# Mutational analysis of a minibinder against 6-carboxy-5,6,7,8-tetrahydropterin synthase

A histidine in a surface loop stood out at this site on bacterial 6-carboxy-5,6,7,8-tetrahydropterin synthase, drawing lysine, leucine and tryptophan contacts from the starting 77-residue helical minibinder. All structures and outcomes here were computed, and none was tested by experiment.

Target: MWIISKEFRFDAAHKLPHHDGKCQRLHGHSFVGKVSIKSDSLKSEGSQVGMVLDYGIIKKYLEPMRDRYLDHHYLNESTGLENPTSEELARWIFNYLKQDGLEGLYSVEIQETCTSSCIYFGEDEA

Starting binder: GEEEEEVTEEEQDSFKRNLGAAMRILERILEELRASGEEVEEPEEEFIEAMRNKDWAAAVRVMKRIMRRRREAEEEQ

Predicted structure:
């Protein structure tokens, strides 16, 4: 079994309307995201032979989403999330990429600060 | 009204490169102004509109306005 990951970054603004502190007001962060792909096998032929998935393919999924919805955006409007916490963002990104067809998507991680992170695995099984 | 201040391409590029940090600085300045009793035209709607339109010159103008208000408040001490 292999897991490969690709980091991406975006600067964005958001509000957390249910927070009882400063986060209710508009504020910004430099977010770090990480997408992980899982496979039990490597490609056996073609240009991806020996890979789980070409990192360039992951990039082709990430960049349009990041540019259109995340980087330099007001996330509440751009994603449609009422309360875009790191948890809600991780889930939103996972669901977007899965629906867009990213092969083997395993998890999305969001770091809002350098000391904390949230990982979403996209499971519907409780 | 007042003339709109010209915003250079370099200022816009710097803001874009540092948007997260710039917004945290802006929030801190606004907190200081509110705590000192200064009446501040809240910039949220104007800033959101600038981001929606990708109008980085407008975003920088909002920042400059708030920074000017801080300087003026300090001079009134």
């Amino acid at each position: 079994m292999w897991i490969i990951s690709k980091e991406f970054r975006f600067d964005a603004a958001h509000k957390l309307p249910h927070h009882d502190g400063k986060c209710q007001r508009l504020h910004g962060h430099s977010f770090v995201g990480k997408v992980s792909i899982k496979s039990d096998s490597l490609k056996s032929e073609g240009s991806q032979v020996g890979m789980v998935l070409d990192y360039g393919i992951i990039k082709k999924y990430l960049e349009p989403m990041r540019d259109r919805y995340l980087d330099h955006h007001y996330l509440n409007e751009s994603t449609g999330l009422e309360n875009p916490t790191s948890e809600e963002l991780a889930r939103w990104i996972f669901n977007y990429l899965k629906q867009d067809g990213l092969e083997g998507l395993y998890s999305v991680e969001i770091q809002e600060t350098c000391t904390s992170s949230c990982i979403y695995f996209g499971e519907d099984e409780a | 009204g007042e003339e709109e201040e010209e915003v250079t391409e370099e200022e816009q590029d710097s803001f874009k490169r540092n948007l997260g940090a710039a917004m945290r600085i802006l929030e801190r300045i606004l907190e200081e102004l509110r705590a000192s009793g200064e009446e501040v035209e809240e910039p949220e709607e104007e800033f959101i509109e600038a981001m929606r339109n990708k109008d980085w010159a407008a975003a920088v103008r909002v920042m400059k306005r708030i920074m000017r208000r801080r300087r003026e408040a300090e001079e009134e001490q």

That histidine, target His72, belonged to a site that also included strand residues, hydrophobic Leu26 and Tyr74, and basic Lys15, Lys22 and Arg25. Each mutant was built on, and compared with, the current lead, meaning the best design so far. All mutations were in the binder, and target residues are identified as such.

## 1. Gly20 and Glu42

The first mutant combined Gly20 to Ile and Glu42 to Lys. Gly20, in helix 2, made a backbone hydrogen bond to target Asp11, while Glu42, in helix 3, grazed target Arg25.

The mutant outperformed the starting design in silico and became the current lead. Ile20 packed against target Asp11, Gly28 and His29, probably covering surface that glycine left bare, although binder positions 19 and 20 lost their backbone hydrogen bonds. Lys42 made no lasting contact, but its contribution was not isolated.

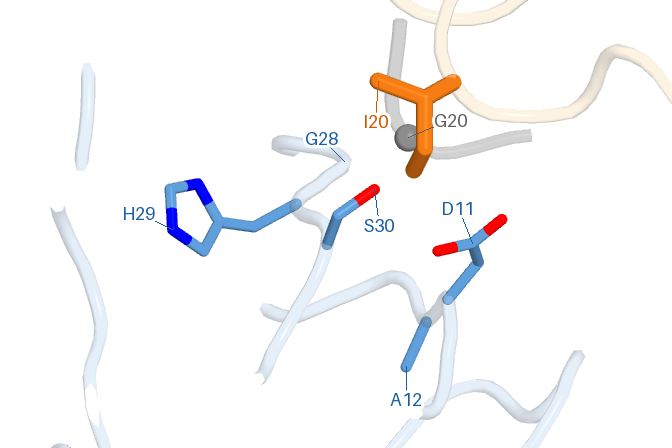
Gly20 to Ile near target Asp11, Gly28 and His29, with the old side chain gray, the new one orange and target residues blue. In every panel, a dashed line is a polar contact in that particular model; only those that persist from model to model count as bonds in the text.

## 2. Glu31 and Glu44

Glu31 to Leu was paired with Glu44 to Ser. Glu31, in helix 2, formed a salt bridge with target Lys22. Glu44, in helix 3, formed one with target Lys15, and both packed against target Leu26 and hydrogen-bonded to its backbone.

Predicted binding was far weaker, and no reliable pose emerged. Removing both carboxylates plausibly left this basic region without partners.

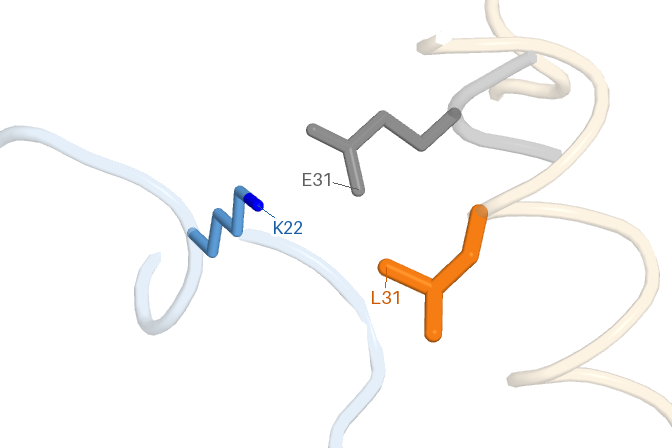
Glu31 to Leu near target Lys22, overlaid on the earlier design's pose.

## 3. Glu31 and Lys54

Glu31 to Asp shortened the partner of target Lys22. Lys54 to Arg altered a loop residue that hydrogen-bonded to target His73.

The modelled interface improved, and both mutations were carried forward. Asp31 paired with target Arg25 instead. Arg54 kept the bond to target His73, packed against it, and reached the backbone of target Asp71 and His72. A guanidinium group, with its several hydrogen-bond donors, suits exposed backbone carbonyls, though either mutation could have supplied the gain.

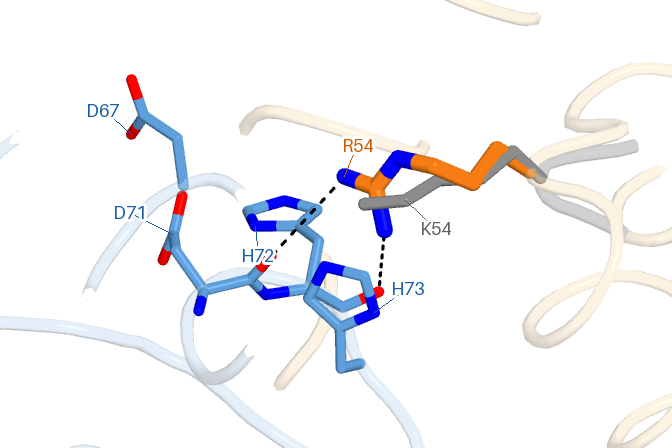
Lys54 to Arg beside target Asp71, His72 and His73.

## 4. Asp31 and Glu44

Asp31 to Arg and Glu44 to Phe replaced the salt-bridge partners of target Arg25 and Lys15, respectively.

This mutant ranked far worse. Arg31 put a positive charge beside target Arg25, while Phe44 lay against target Lys15, Gln24, Arg25 and Leu26. Broader packing apparently could not offset the repulsion and the lost ion pairs.

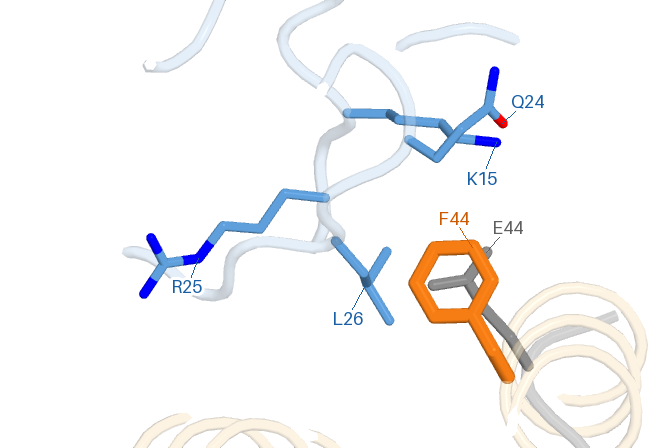
Glu44 to Phe among target Lys15, Gln24, Arg25 and Leu26.

## 5. Arg34 and Phe47

Arg34 to Pro removed a helix 2 charge close to the like-charged target Arg25. Phe47 to Ile changed a helix 3 residue that only brushed target Leu26.

The modelled interface deteriorated sharply, leaving no dependable pose. Such modest contacts hardly explain the result. Proline may have disrupted the helix, or the phenylalanine may have supported the binder's own fold.

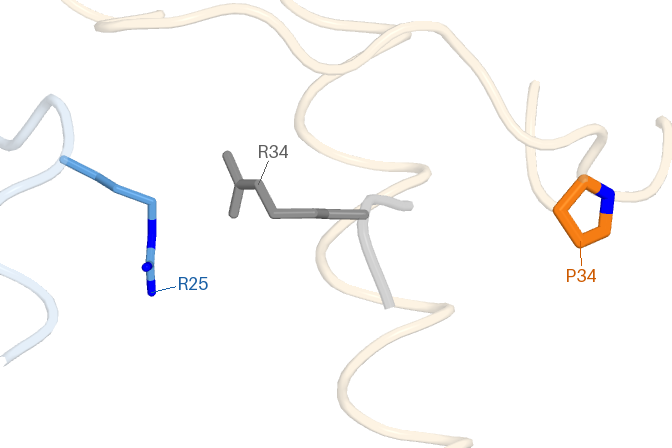
Arg34 to Pro near target Arg25, overlaid on the earlier design's pose.

## 6. Met23 and Ile48

Met23 to Val was combined with Ile48 to Asn. From helix 2, Met23 lay across target Ala13, Leu26, His27 and Gly28; from helix 3, Ile48 rested on target Leu26 and Tyr74.

The mutant underperformed badly in silico and could not be placed with confidence. Valine lacks methionine's reach and asparagine is polar, so packing around target Leu26 probably suffered from both sides.

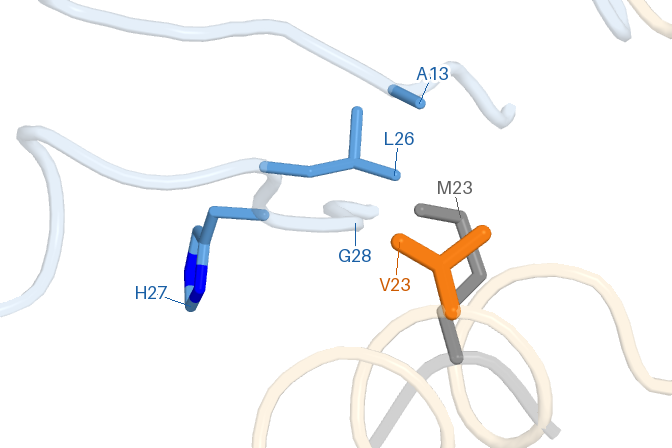
Met23 to Val beside target Ala13, Leu26, His27 and Gly28.

## 7. Leu19 and Ile48

Leu19 to Met changed a helix 2 residue touching target Asp11 and His72. Ile48 to Glu brought a charge to the contact with target Leu26 and Tyr74.

Predicted binding was much weaker. Met19 added contact with target Ala12, and Glu48 kept its packing while gaining a hydrogen bond to target Tyr74 and a salt bridge to target Lys15. Binder Glu44, however, lost its own bridge to that lysine. The new ion pair may merely have replaced the old, at the cost of desolvating a carboxylate on a hydrophobic patch.

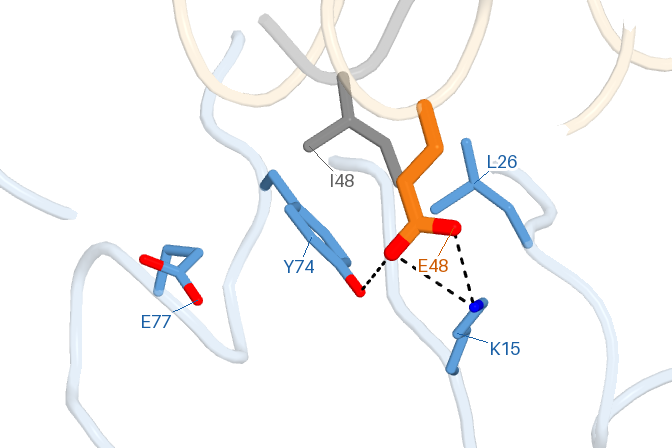
Ile48 to Glu among target Lys15, Leu26, Tyr74 and Glu77.

## 8. Leu19 and Arg54

Leu19 to Ile reshaped the side chain on target Asp11 and His72. Arg54 to Met replaced the residue hydrogen-bonded to the target loop from Asp71 to His73.

The mutant ranked worse. Ile19 kept leucine's partners, whereas Met54 only skimmed target His73, making the lost hydrogen bonds the likelier cause.

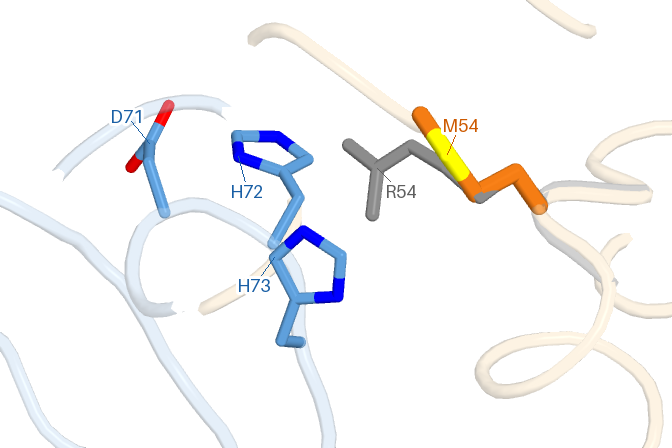
Arg54 to Met beside target Asp71, His72 and His73.

## 9. Leu19, Asp31 and Arg54

Leu19 to Asn, Asp31 to His and Arg54 to Met altered, respectively, the packing on target Asp11 and His72, the bridge to target Arg25, and the bonds to the target's histidine loop.

Predicted binding was far weaker, with no trustworthy pose. The decline exceeded that of mutant 8, which shared Met54, suggesting a further cost from polar Asn19, the missing acid at position 31, or both.

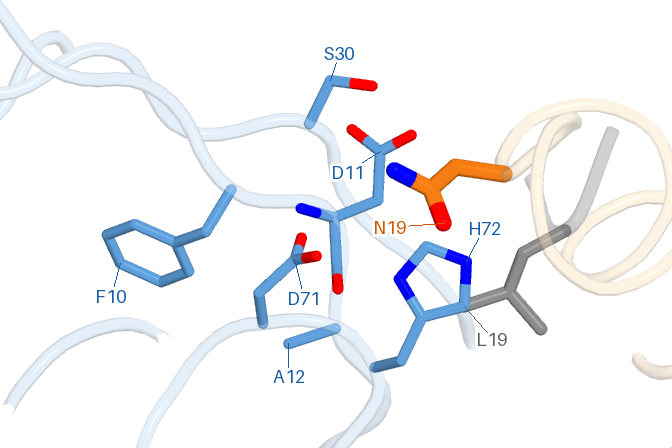
Leu19 to Asn near target Asp11, Ala12 and His72, overlaid on the earlier design's pose.

## 10. Glu4, Leu19 and Met51

This mutant carried Glu4 to Asn, Leu19 to Phe and Met51 to Leu. Glu4, in a loop, had no steady partner; Leu19 touched target Asp11 and His72; and Met51, in helix 3, packed against target Ala13, His72 and His73.

It outperformed the current lead in silico and replaced it. Phe19 added target Ala12 to leucine's contacts, Leu51 touched the target only lightly, and Asn4 stayed clear. The aromatic ring may have filled the space beside target His72 better, but the mutations were not separated, and Met19 had also reached target Ala12 in a mutant that ranked far worse.

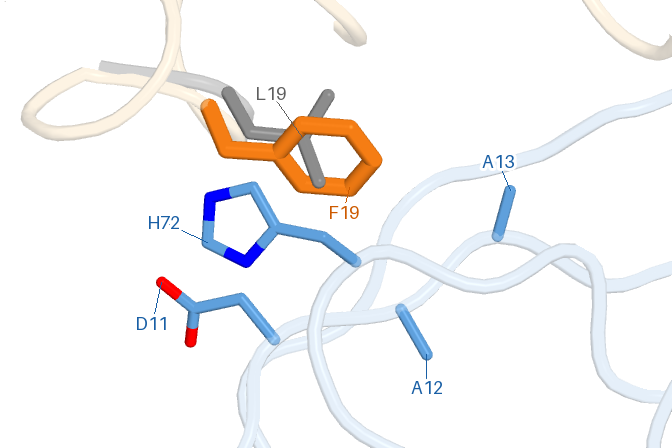
Leu19 to Phe among target Asp11, Ala12, Ala13 and His72.

## 11. Lys16, Ile20 and Met23

Lys16 to Glu accompanied Ile20 to Ala and Met23 to Tyr. Lys16, in helix 1, packed against target His72 and made a backbone hydrogen bond to it. Ile20 covered target Asp11 and Gly28 through Ser30, and Met23 spanned target Ala13 and Leu26 through Gly28.

The modelled interface deteriorated greatly. Glu16 kept only the backbone bond, and Ala20 touched only target Asp11. Tyr23 retained methionine's partners and hydrogen-bonded to the backbone of target Leu26 and His27. Lost packing at positions 16 and 20 may have outweighed those bonds, or tyrosine may have been too bulky.

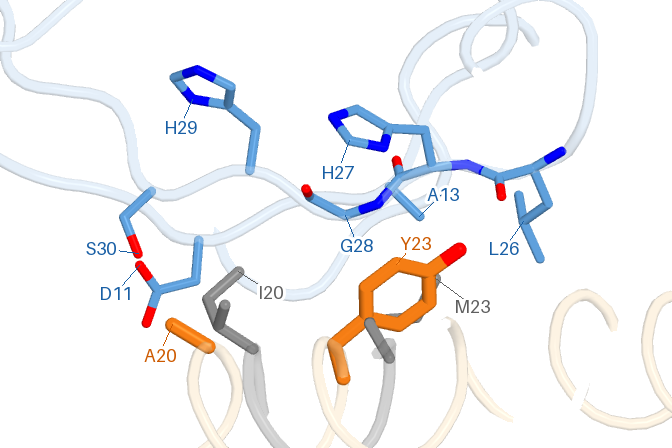
Met23 to Tyr and Ile20 to Ala near target Asp11, Ala13 and Leu26 through Ser30.

## 12. Lys16 and Ala22

Lys16 to Arg, at the contact with target His72, was joined by Ala22 to Glu at a helix 2 position without steady contacts.

The ranking barely moved, so the current lead stayed. Arg16 reproduced lysine's packing and backbone bond, as might be expected of another long basic residue, and Glu22 found no partner.

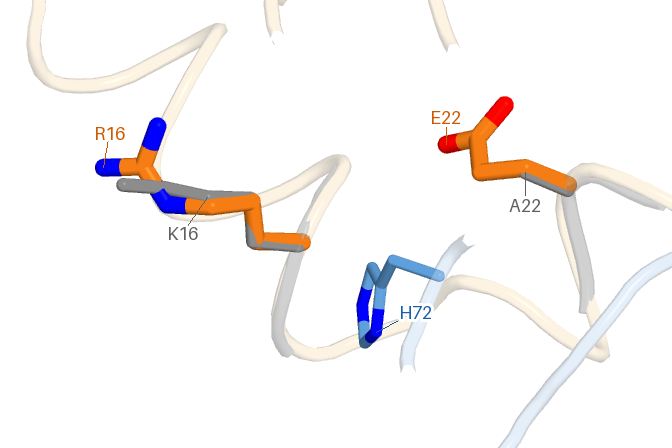
Lys16 to Arg and Ala22 to Glu, with target His72.

## 13. Leu30 and Glu38

Leu30 to Met, in helix 2, and Glu38 to Gln, in a loop, changed residues lacking stable target contacts.

Predicted binding was essentially unchanged. Neither replacement engaged the target, which probably explains the tolerance.

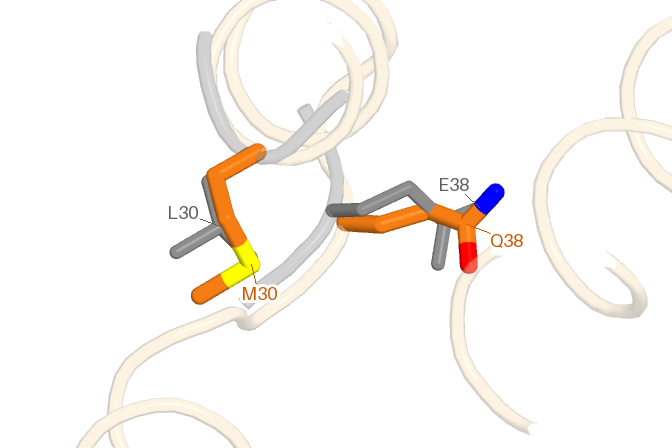
Leu30 to Met and Glu38 to Gln, with no target residue close enough to draw.

## 14. Lys16, Arg24 and Arg28

Lys16 to Arg, against target His72, came with Arg24 to Asn and Arg28 to Glu in helix 2. Arg24 grazed target His27, and Arg28 had no regular partner.

The mutant performed comparably in silico. Arg16 preserved lysine's contacts, while Asn24 and Glu28 made none that persisted, suggesting that both arginines were dispensable.

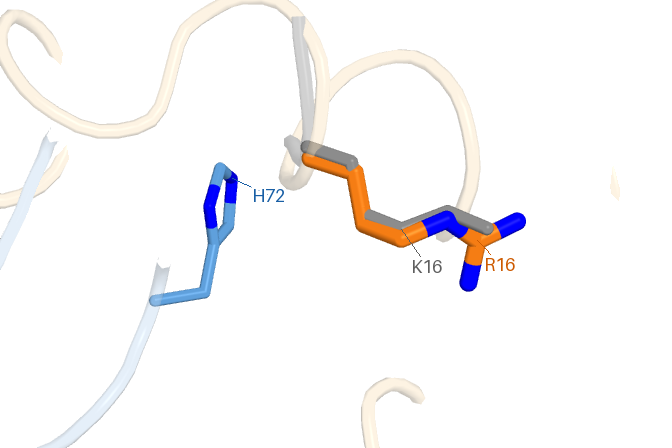
Lys16 to Arg beside target His72.

## 15. Ala21 and Glu76

Ala21 to Asp, in helix 2, and Glu76 to Gln, in helix 4, involved positions outside the interface.

The modelled interface held steady. Both new residues stayed off the target, where their charge presumably mattered little.

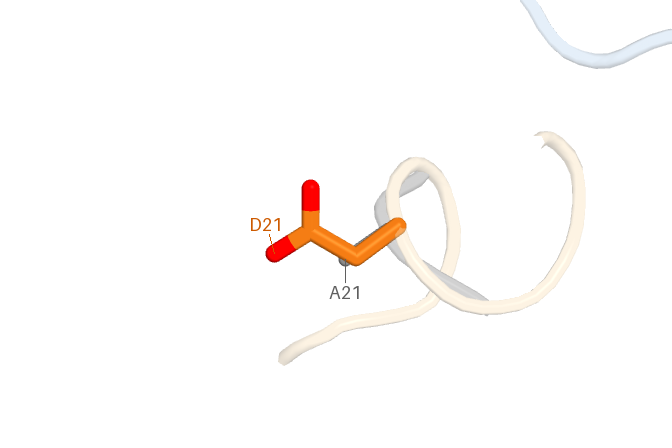
Ala21 to Asp, with no target residue within drawing range.

## 16. Lys16 and Glu49

Lys16 to Arg, on target His72, was paired with Glu49 to Ala at a noncontacting position in helix 3.

This mutant ranked about level with the current lead. Arg16 kept the backbone bond but not the packing, hinting that the latter was minor, and Ala49 remained uninvolved.

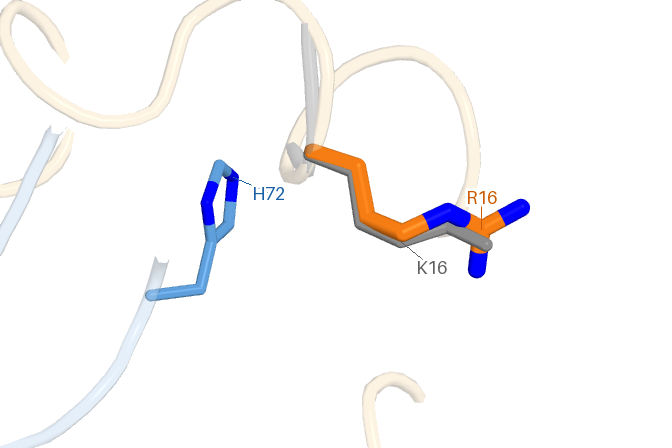
Lys16 to Arg next to target His72.

## 17. Lys16 and Ser36

Lys16 to Arg again altered the contact with target His72, alongside Ser36 to Gly at a helix 2 position with no steady partner.

Little changed in predicted binding. Arg16 made both of lysine's interactions, and Gly36 stayed clear. Glycine can destabilize helices but seemed tolerated near this one's end.

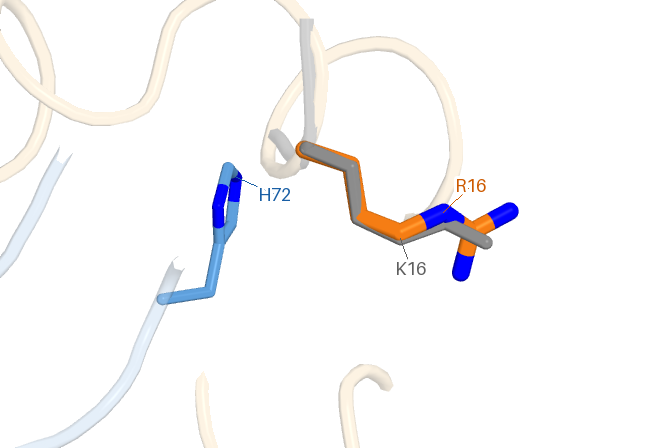
Lys16 to Arg, shown with target His72.

## 18. Thr8 and Arg24

Thr8 to Ser changed a noncontacting loop residue, and Arg24 to Asn replaced the side chain brushing target His27.

The ranking was similar. Neither new residue engaged the target, and binder Glu27 lost its packing on target His27 and its hydrogen bond to the backbone of target Gly28. Those contacts therefore appeared nonessential.

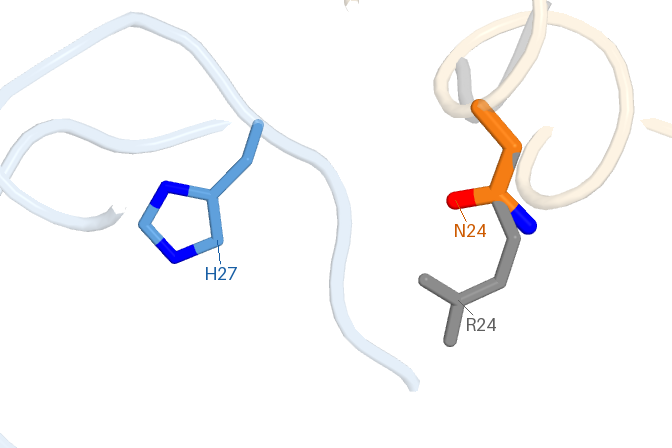
Arg24 to Asn near target His27.

## 19. Lys16, Arg24 and Glu46

Lys16 to Arg and Arg24 to Asn, at target His72 and His27 respectively, were combined with Glu46 to Gln, a helix 3 position without stable contacts.

In silico, the mutant roughly matched the current lead. Arg16 kept lysine's interactions, while Asn24 and Gln46 had no steady partners. Binder Glu27 lost the same contacts as in mutant 18, again without evident cost.

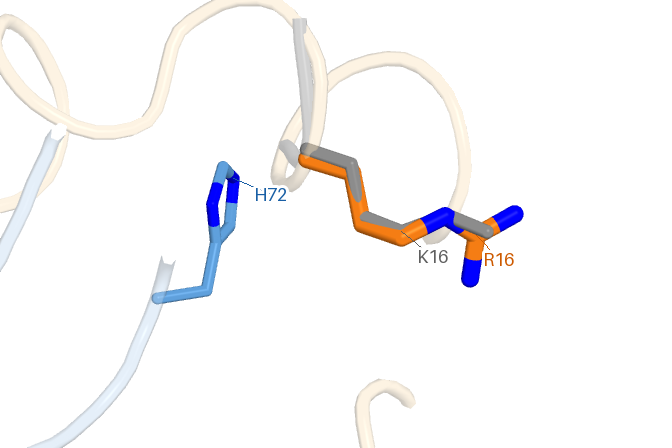
Lys16 to Arg alongside target His72.

## The resulting design and the target's preferences

Mutant 10 was the best overall, ranking far better than the starting design, with a confidently predicted interface. It carried Glu4 to Asn, Leu19 to Phe, Gly20 to Ile, Glu31 to Asp, Glu42 to Lys, Met51 to Leu and Lys54 to Arg.

Final binder: GEENEEVTEEEQDSFKRNFIAAMRILERILDELRASGEEVEKPEEEFIEALRNRDWAAAVRVMKRIMRRRREAEEEQ

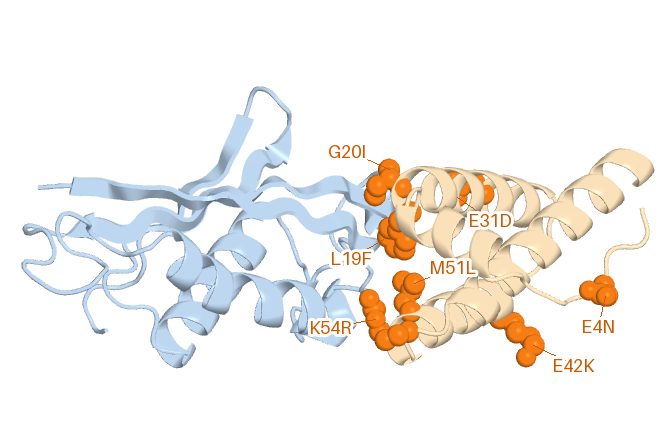
The final complex, with the target pale blue, the binder pale orange and side chains that differ from the start as orange spheres.

Because mutations came in groups, individual preferences remain inferences. The predictions favored a hydrophobic center on the binder: Phe19 against target Asp11, Ala12 and His72, Ile20 on the target strands, and Met23 and Ile48 around target Leu26. They also favored acids at binder positions 31 and 44, facing target Arg25 and Lys15, and hydrogen-bonding Arg54 at the target's histidine loop. Lysine or arginine served equally at binder position 16. Binder Trp56 on target His72 and binder Arg52 on target Glu77 completed the interface but were never varied.

Peripheral mutations were largely neutral. The predictions argued against small or polar replacements in the hydrophobic center, removal or reversal of the acids, loss of the hydrogen-bond donors at position 54, and proline in helix 2, even where such mutants gained new contacts.